Recognition of a Rieske domain-containing protein by a minibinder

An exposed β-strand poses a twofold chemical problem. Its backbone offers hydrogen bonds that require a partner in the proper alignment, while the side chains around it, some oily and some charged, each need compatible neighbours once water is displaced. The site considered here, on a Rieske domain-containing protein from Actinomycetota, is of this kind, and its partner is a minibinder of 64 residues.

Target sequence: MTTAASAVTTQYLCDYDRLTPELGVAALVGDVQVAIFRLADGSIHAVQNLCPFSGAYVLSRGITGSRGDVPTIASPLYKQVFSLLTGECLATMDKAPRPGMSPDLAVYPLTLDNGQVFIDLAGTE

Starting binder sequence: SPNTTYFNTPRFKIEIYVKDGYFVADIYRRRGGKAVLVRRLKLPASDPENEDKILKMAFAVAEQ

Predicted starting complex, target first:
């Protein structure tokens, strides 16, 4: 039994209606703790919950915002700002990430189906 | 606008933009759902380090 390496695994996270606009939710998906956001415009986003600057799993408790049309999340501890679309760190607050960590966040695709939110941890393709 | 940075919570709103050679941060406190301007900060945009500095200052004001 050999399967293609490109197989995608989609996992149910929660009902869309359980997400409070502009408040994040943490979830453990396999070995990855993710932060899930529903924004005021109804869009949904998921990134790693681990902040690479503090080393704490806190981004679900962060401050949502935007830079122009780009939705953002700011860490509640030291206020680093990240794109929810790409994970790019947009403001470092004069700190370096912890050794061995990227300043940018992993971003996980979400899909909405019949009011249910699913996450894909296998890839961002 | 593409040059405006925005943060919004139930307790506060922050808008940061560039105007007339300055980074400007407008900090609002929410009272009964209405955002009331409580502080305006300005730092020269000629110093690029002021971009992160004004954001730090704005969060400090907003979270008082």
């Amino acid at each position: 039994m050999t399967t293609a390496a490109s197989a995608v695994t989609t996992q149910y996270l929660c009902d869309y209606d359980r997400l409070t606009p502009e408040l994040g939710v943490a979830a453990l998906v396999g070995d990855v703790q993710v932060a899930i956001f529903r924004l005021a415009d109804g869009s949904i986003h998921a990134v790693q919950n681990l902040c690479p600057f503090s080393g704490a799993y806190v981004l679900s408790r962060g401050i949502t915002g935007s830079r122009g049309d780009v939705p953002t999340i700011a860490s509640p501890l030291y206020k680093q700002v990240f794109s929810l679309l790409t994970g790019e760190c947009l403001a470092t607050m004069d700190k370096a990430p912890r050794p061995g960590m990227s300043p940018d966040l992993a971003v996980y695709p979400l899909t909405l189906d019949n009011g249910q939110v699913f996450i894909d941890l296998a890839g961002t393709e | 606008s593409p040059n405006t940075t925005y943060f919004n919570t139930p307790r506060f709103k922050i808008e940061i933009y560039v105007k007339d050679g300055y980074f400007v941060a407008d900090i609002y406190r929410r009272r009964g759902g209405k955002a009331v301007l409580v502080r305006r900060l300005k730092l020269p945009a000629s110093d690029p380090e002021n971009e992160d500095k004004i954001l730090k200052m704005a969060f400090a004001v907003a979270e008082q």

Every structure and every verdict on binding below comes from computation rather than measurement. In the starting model, the binder's first strand and the loop before it lie alongside the target, with binder T4, Y6 and N8 hydrogen-bonded, backbone to backbone, to target G68, S66 and T64 respectively. Binder F7 rests against target I63, A74 and V81, and binder T9 and F12 also meet I63. The binder's helix presents D52, L55 and K56 to target M93, and F59 and E63 to the region around target K79.

Each trial makes one mutation in the baseline, meaning the best design so far, and is judged against it.

Trial 1. Following Y6L, the target is predicted to be bound about as well as by the baseline. This position in the binder's first strand meets target S66 through a main-chain hydrogen bond, which leucine makes just as tyrosine does. The aromatic ring and its hydroxyl therefore seem to add little that leucine cannot supply. The baseline keeps Y6.

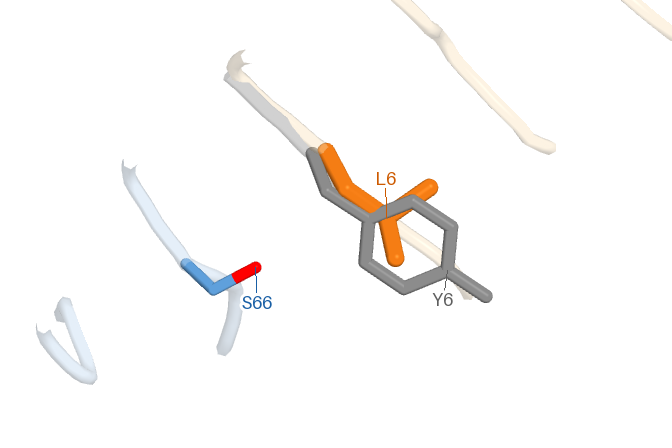
Y6L beside target S66, with the old side chain in gray, the new one in orange and the target in blue. Each close-up shows one of several predicted models, with close polar atoms joined by dashes; the text counts only contacts that most of the models share.

Trial 2. The binder bearing F59R is predicted to hold the target less well than the baseline. From the helix, F59 lies against target I63 and K79, whereas the arginine variant cannot be placed reliably on the target. A plausible reading is that a positive side chain is a poor substitute for a nonpolar ring between an isoleucine and a lysine. The mutation is not kept.

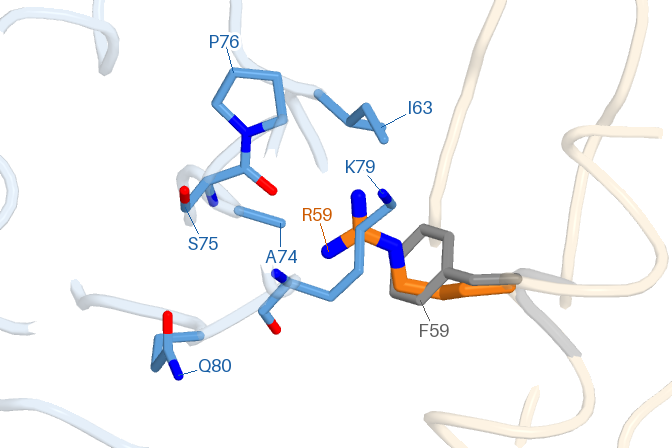
F59R, with the variant laid onto the earlier design's pose, among target I63, A74, S75, P76, K79 and Q80.

Trial 3. If we introduce F59N, what we expect to see is looser binding. The model again settles on no dependable arrangement, so the contacts of asparagine are unknown. Because this residue is neutral, charge repulsion cannot account for both results at position 59. Loss of the broad nonpolar surface against target I63 and K79 is the likelier common cause, and F59 stays.

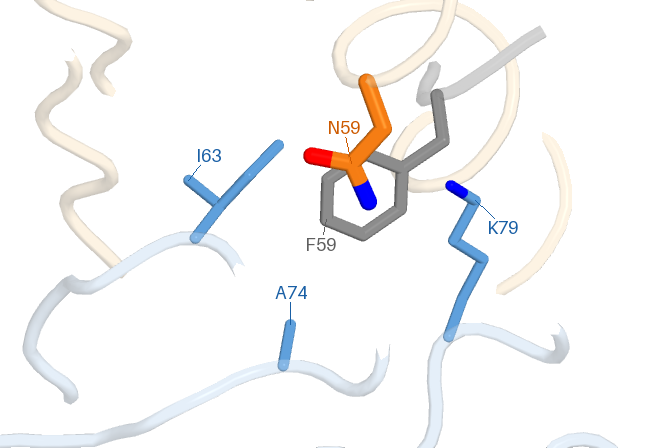
F59N with target I63, A74 and K79.

Trial 4. A note on L55F: it weakens predicted affinity for the target. In the baseline, L55 of the binder's helix leans on target M93, but with phenylalanine the binding geometry becomes uncertain. Both side chains are hydrophobic, which suggests that size and shape matter here and that a rigid ring fits less easily than a branched chain. L55 is retained.

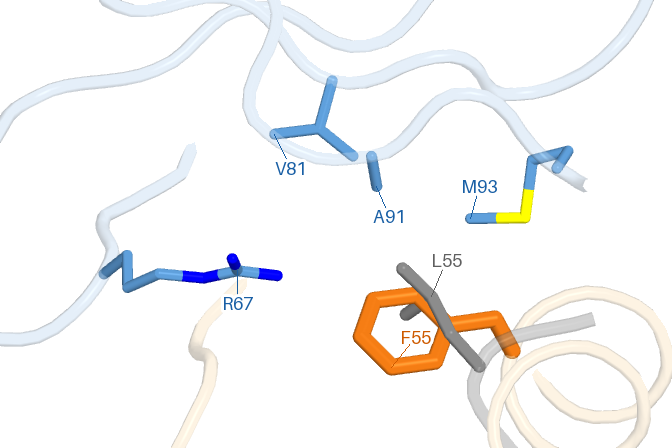
L55F with target R67, V81, A91 and M93.

Trial 5. Following E63Q, the target is expected to be bound less well than by the baseline. Binder E63, near the end of the helix, forms a salt bridge with target K79, while the variant yields no trustworthy model of the complex. Glutamine has nearly the shape of glutamate without its charge, so the comparison points to the ion pair as the useful feature. E63 remains.

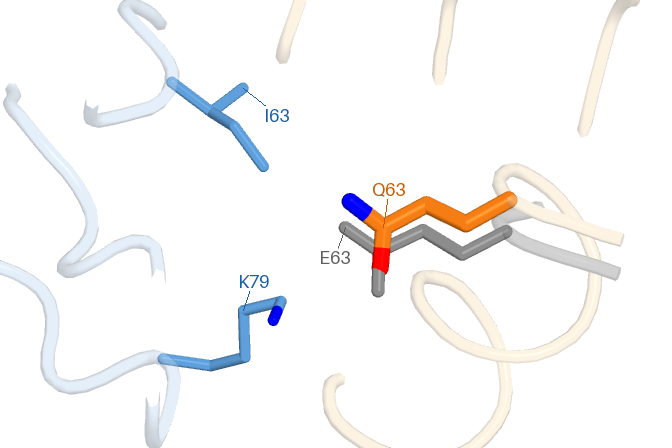
E63Q on the binder, with target I63 and K79.

Trial 6. The binder bearing F59D sticks to the target worse than the baseline in the prediction. An aspartate might in principle pair with target K79, but the complex is too uncertain to show any such contact. Whatever attraction the charge offers apparently fails to replace the ring's packing against target I63 and K79. The baseline is unchanged.

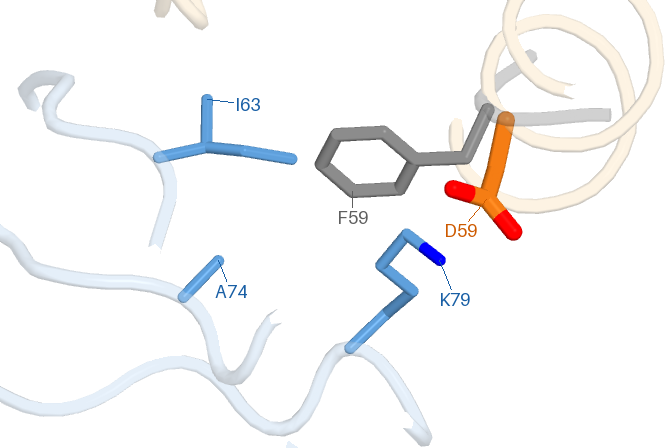
F59D with target I63, A74 and K79.

Trial 7. If we introduce T4D, the computed binding holds steady. Position 4 lies in the loop leading into the binder's first strand, and either residue forms the same backbone hydrogen bond with target G68. Since that bond uses no side-chain atoms, it is reasonable that an added negative charge makes little difference. T4 is left in place.

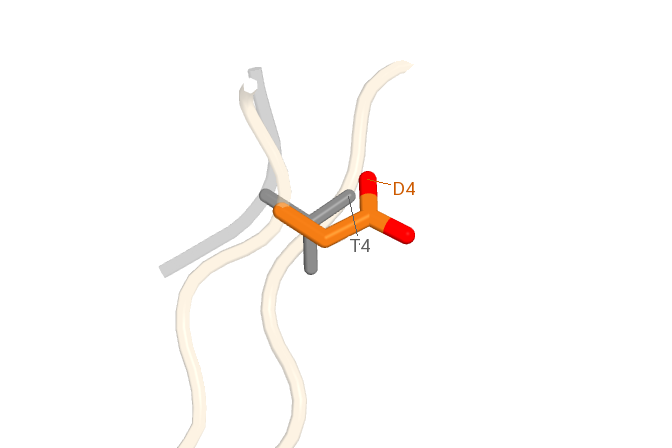
T4D, with no target residue near enough to be drawn.

Trial 8. As for Y6R, it greatly improves predicted affinity for the target. The contact at this strand position does not explain the gain, since arginine makes the same main-chain bond to target S66 as tyrosine. Leucine made no difference here, so removal of the ring is unlikely to be the cause. Arginine's charge or its long polar reach may contribute, though this is conjecture. Y6R enters the baseline.

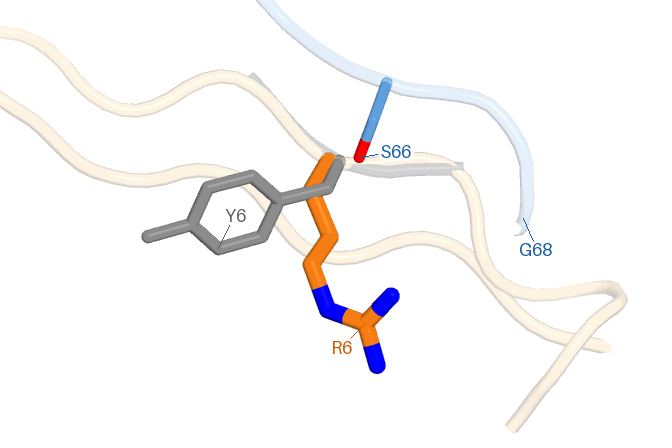
Y6R with target S66 and G68.

Trial 9. Following F59S, the target is predicted to be held more weakly than by the new baseline. Serine still touches target K79 but no longer reaches I63. Elsewhere, binder F7 loses target G65 and V81, and binder F12 loses I63. In exchange, binder R6 and N8 gain hydrogen bonds to the backbones of target G68 and T64, and binder E63 comes against target I63. These additions seem not to repay the lost packing, and the mutation is set aside.

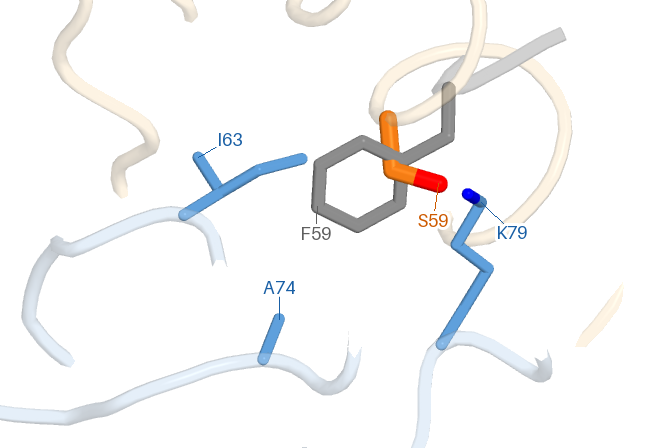
F59S with target I63, A74 and K79.

Trial 10. The binder bearing T9A is modelled as sticking to the target better than the baseline. At this point in the first strand, threonine only grazes target I63, and alanine does likewise. The differences lie elsewhere: binder N8 recovers its backbone bond to target T64, absent from the Y6R baseline, while binder F7 loses contact with target G65 and binder F12 with I63. A smaller side chain may let the two strands pair more comfortably. T9A is carried forward with Y6R.

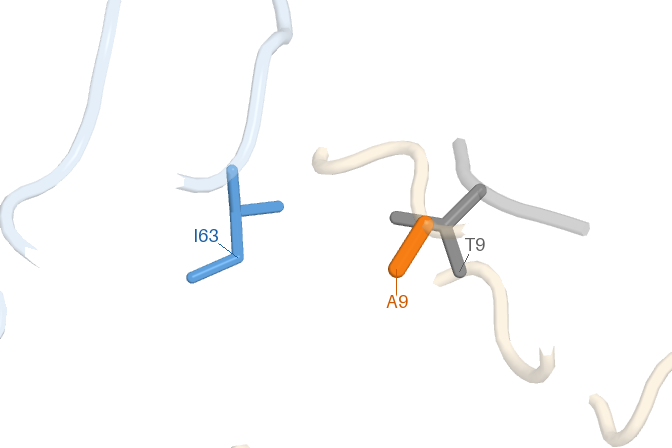
T9A with target I63.

Trial 11. If we introduce E63Y, the prediction is looser binding. The salt bridge from the binder's helix to target K79 disappears, and tyrosine makes only glancing contact with target I63 and K79. As with glutamine, a neutral side chain able to form hydrogen bonds appears to be no substitute for the carboxylate. The baseline keeps E63.

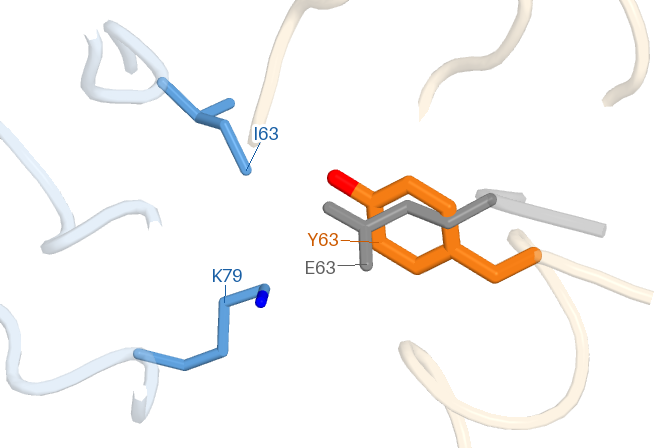
E63Y on the binder, with target I63 and K79.

Trial 12. A note on T5S: it lowers the computed affinity for the target. Binder T5, in the first strand, hydrogen-bonds to target R67 in the starting model but only brushes S66 and R67 in the present baseline. Serine has no consistent contact, and the binder sits differently on the target. Threonine's β-branch favors an extended backbone, so its role may be to keep the strand in shape. T5 stays.

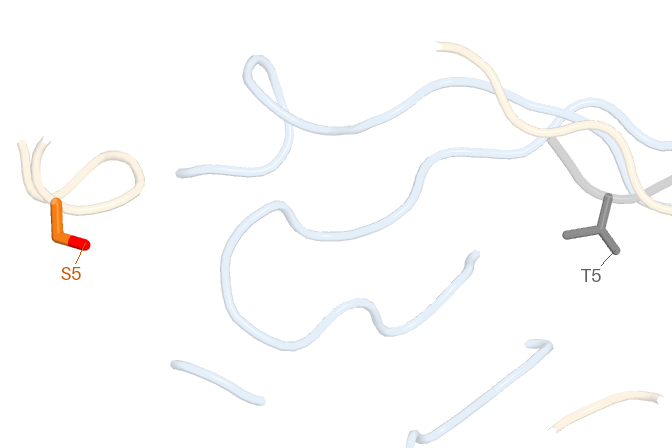
T5S, with the old binder laid onto the new pose and no target residue near enough to be drawn.

Trial 13. Following D52L, the target is expected to be bound better than by the baseline. On the binder's helix, D52 lies against target M93 and brings its negative charge close to that of target D94. Leucine preserves the M93 contact without that charge, and binder F12 regains its contact with target I63. Relief of repulsion and a more hydrophobic partner for methionine are both plausible causes, which this mutation cannot separate. D52L joins Y6R and T9A in the baseline.

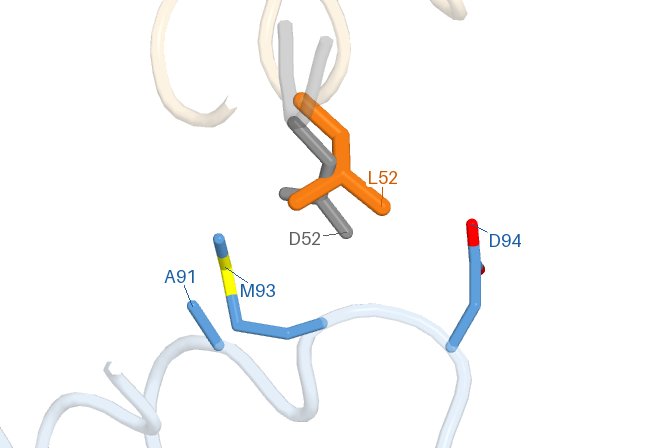
D52L with target A91, M93 and D94.

Trial 14. The binder bearing E63W is predicted to hold the target far less well than the baseline. Tryptophan does settle against target I63 and K79, but it gives up the salt bridge to that lysine. Glutamine, tyrosine and tryptophan differ widely in size, yet all lack a negative charge and all fare worse. The inference is that charge counts for more than added contact surface at this position, and E63 is retained.

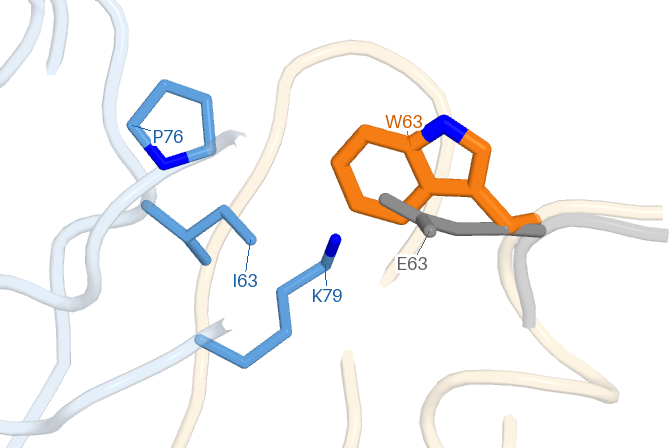
E63W on the binder, with target I63, P76 and K79.

Trial 15. If we introduce N8R, we see essentially unchanged binding in the prediction. Arginine maintains the main-chain hydrogen bond that asparagine makes with target T64 and adds no other steady contact. The benefit of arginine at position 6 thus does not extend to this neighbouring site on the strand, which argues against a simple reward for positive charge. N8 remains.

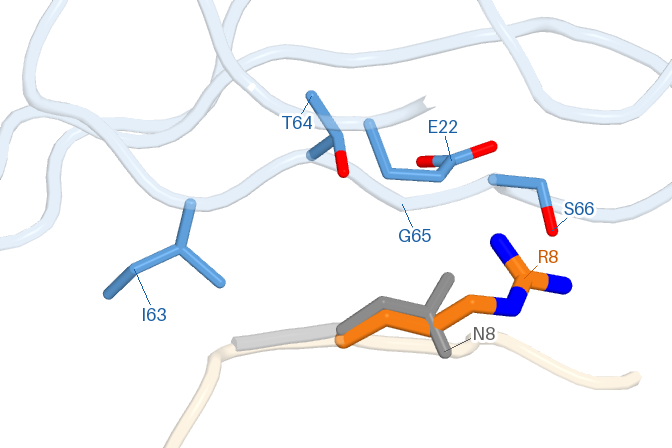
N8R with target E22, I63, T64, G65 and S66.

Trial 16. As for F59V, it sharply weakens predicted affinity for the target. Like serine, valine keeps contact with target K79 and loses it with I63. Valine is nonpolar, so hydrophobic character alone appears insufficient on this part of the helix. Taken together, the substitutions suggest a need for a side chain both nonpolar and large enough to span the two target residues. F59 is kept.

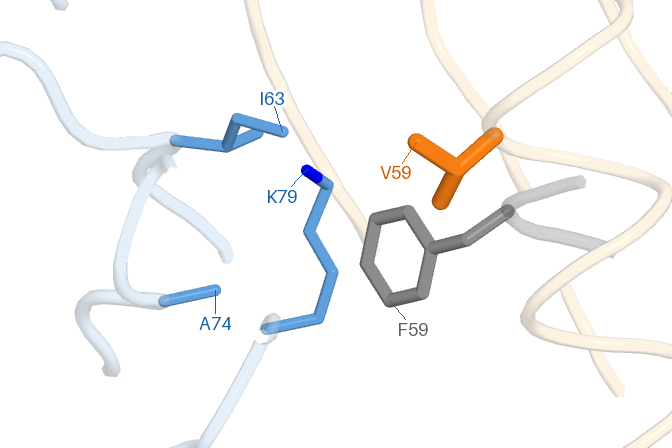
F59V with target I63, A74 and K79.

Trial 17. Following T4V, the target is predicted to be bound about as well as by the baseline. Valine replaces threonine's hydroxyl with a methyl group, and the loop's backbone bond to target G68 persists. With aspartate also tolerated, this position seems largely indifferent to the polarity of its side chain. The mutation is not adopted.

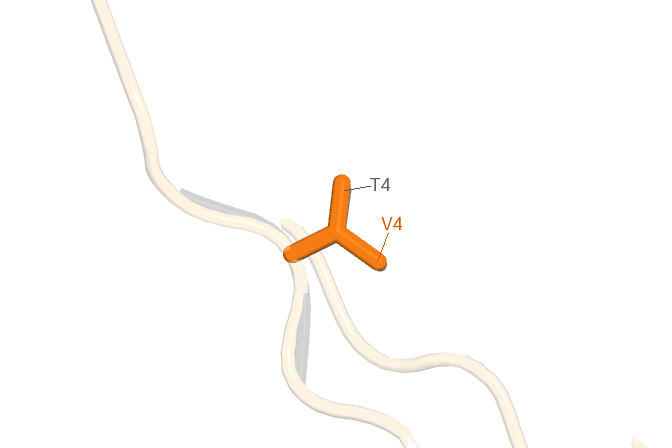
T4V, with no target residue near enough to be drawn.

The best design of the series carries Y6R, T9A and D52L. It is predicted to bind far better than the starting binder, and its interface is modelled with confidence.

Final binder sequence: SPNTTRFNAPRFKIEIYVKDGYFVADIYRRRGGKAVLVRRLKLPASDPENELKILKMAFAVAEQ

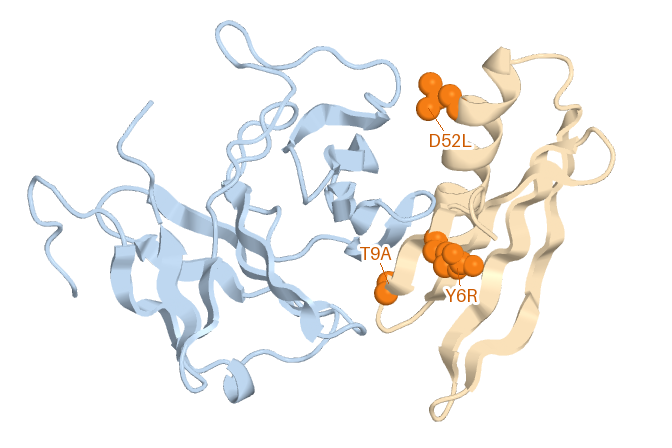
The whole final complex, with the target in pale blue, the binder in pale orange and the side chains that differ from the start as orange spheres.

For this target, the predictions favor a binder that pairs its backbone at positions 4, 6 and 8 with target G68, S66 and T64. Positions 4 and 8 tolerate the substitutions tried, whereas position 6 strongly prefers arginine to tyrosine, for reasons the contacts leave open. Along the same strand, threonine is preferred to serine at 5 and alanine to threonine at 9. Binder F7 covers target I63, A74 and V81, with F12 also against I63, although neither phenylalanine is tested by mutation.

On the helix, the predictions favor leucines at 52 and 55 against target M93, phenylalanine at 59 across target I63 and K79, and glutamate at 63 to pair with K79. Binder K56, also untested, touches target M93 and forms a salt bridge with D94 in the final model. The choices to avoid are an acid at 52 near target D94, a bulky ring at 55, a small or charged side chain at 59, and a neutral one at 63, even when it offers more surface for packing.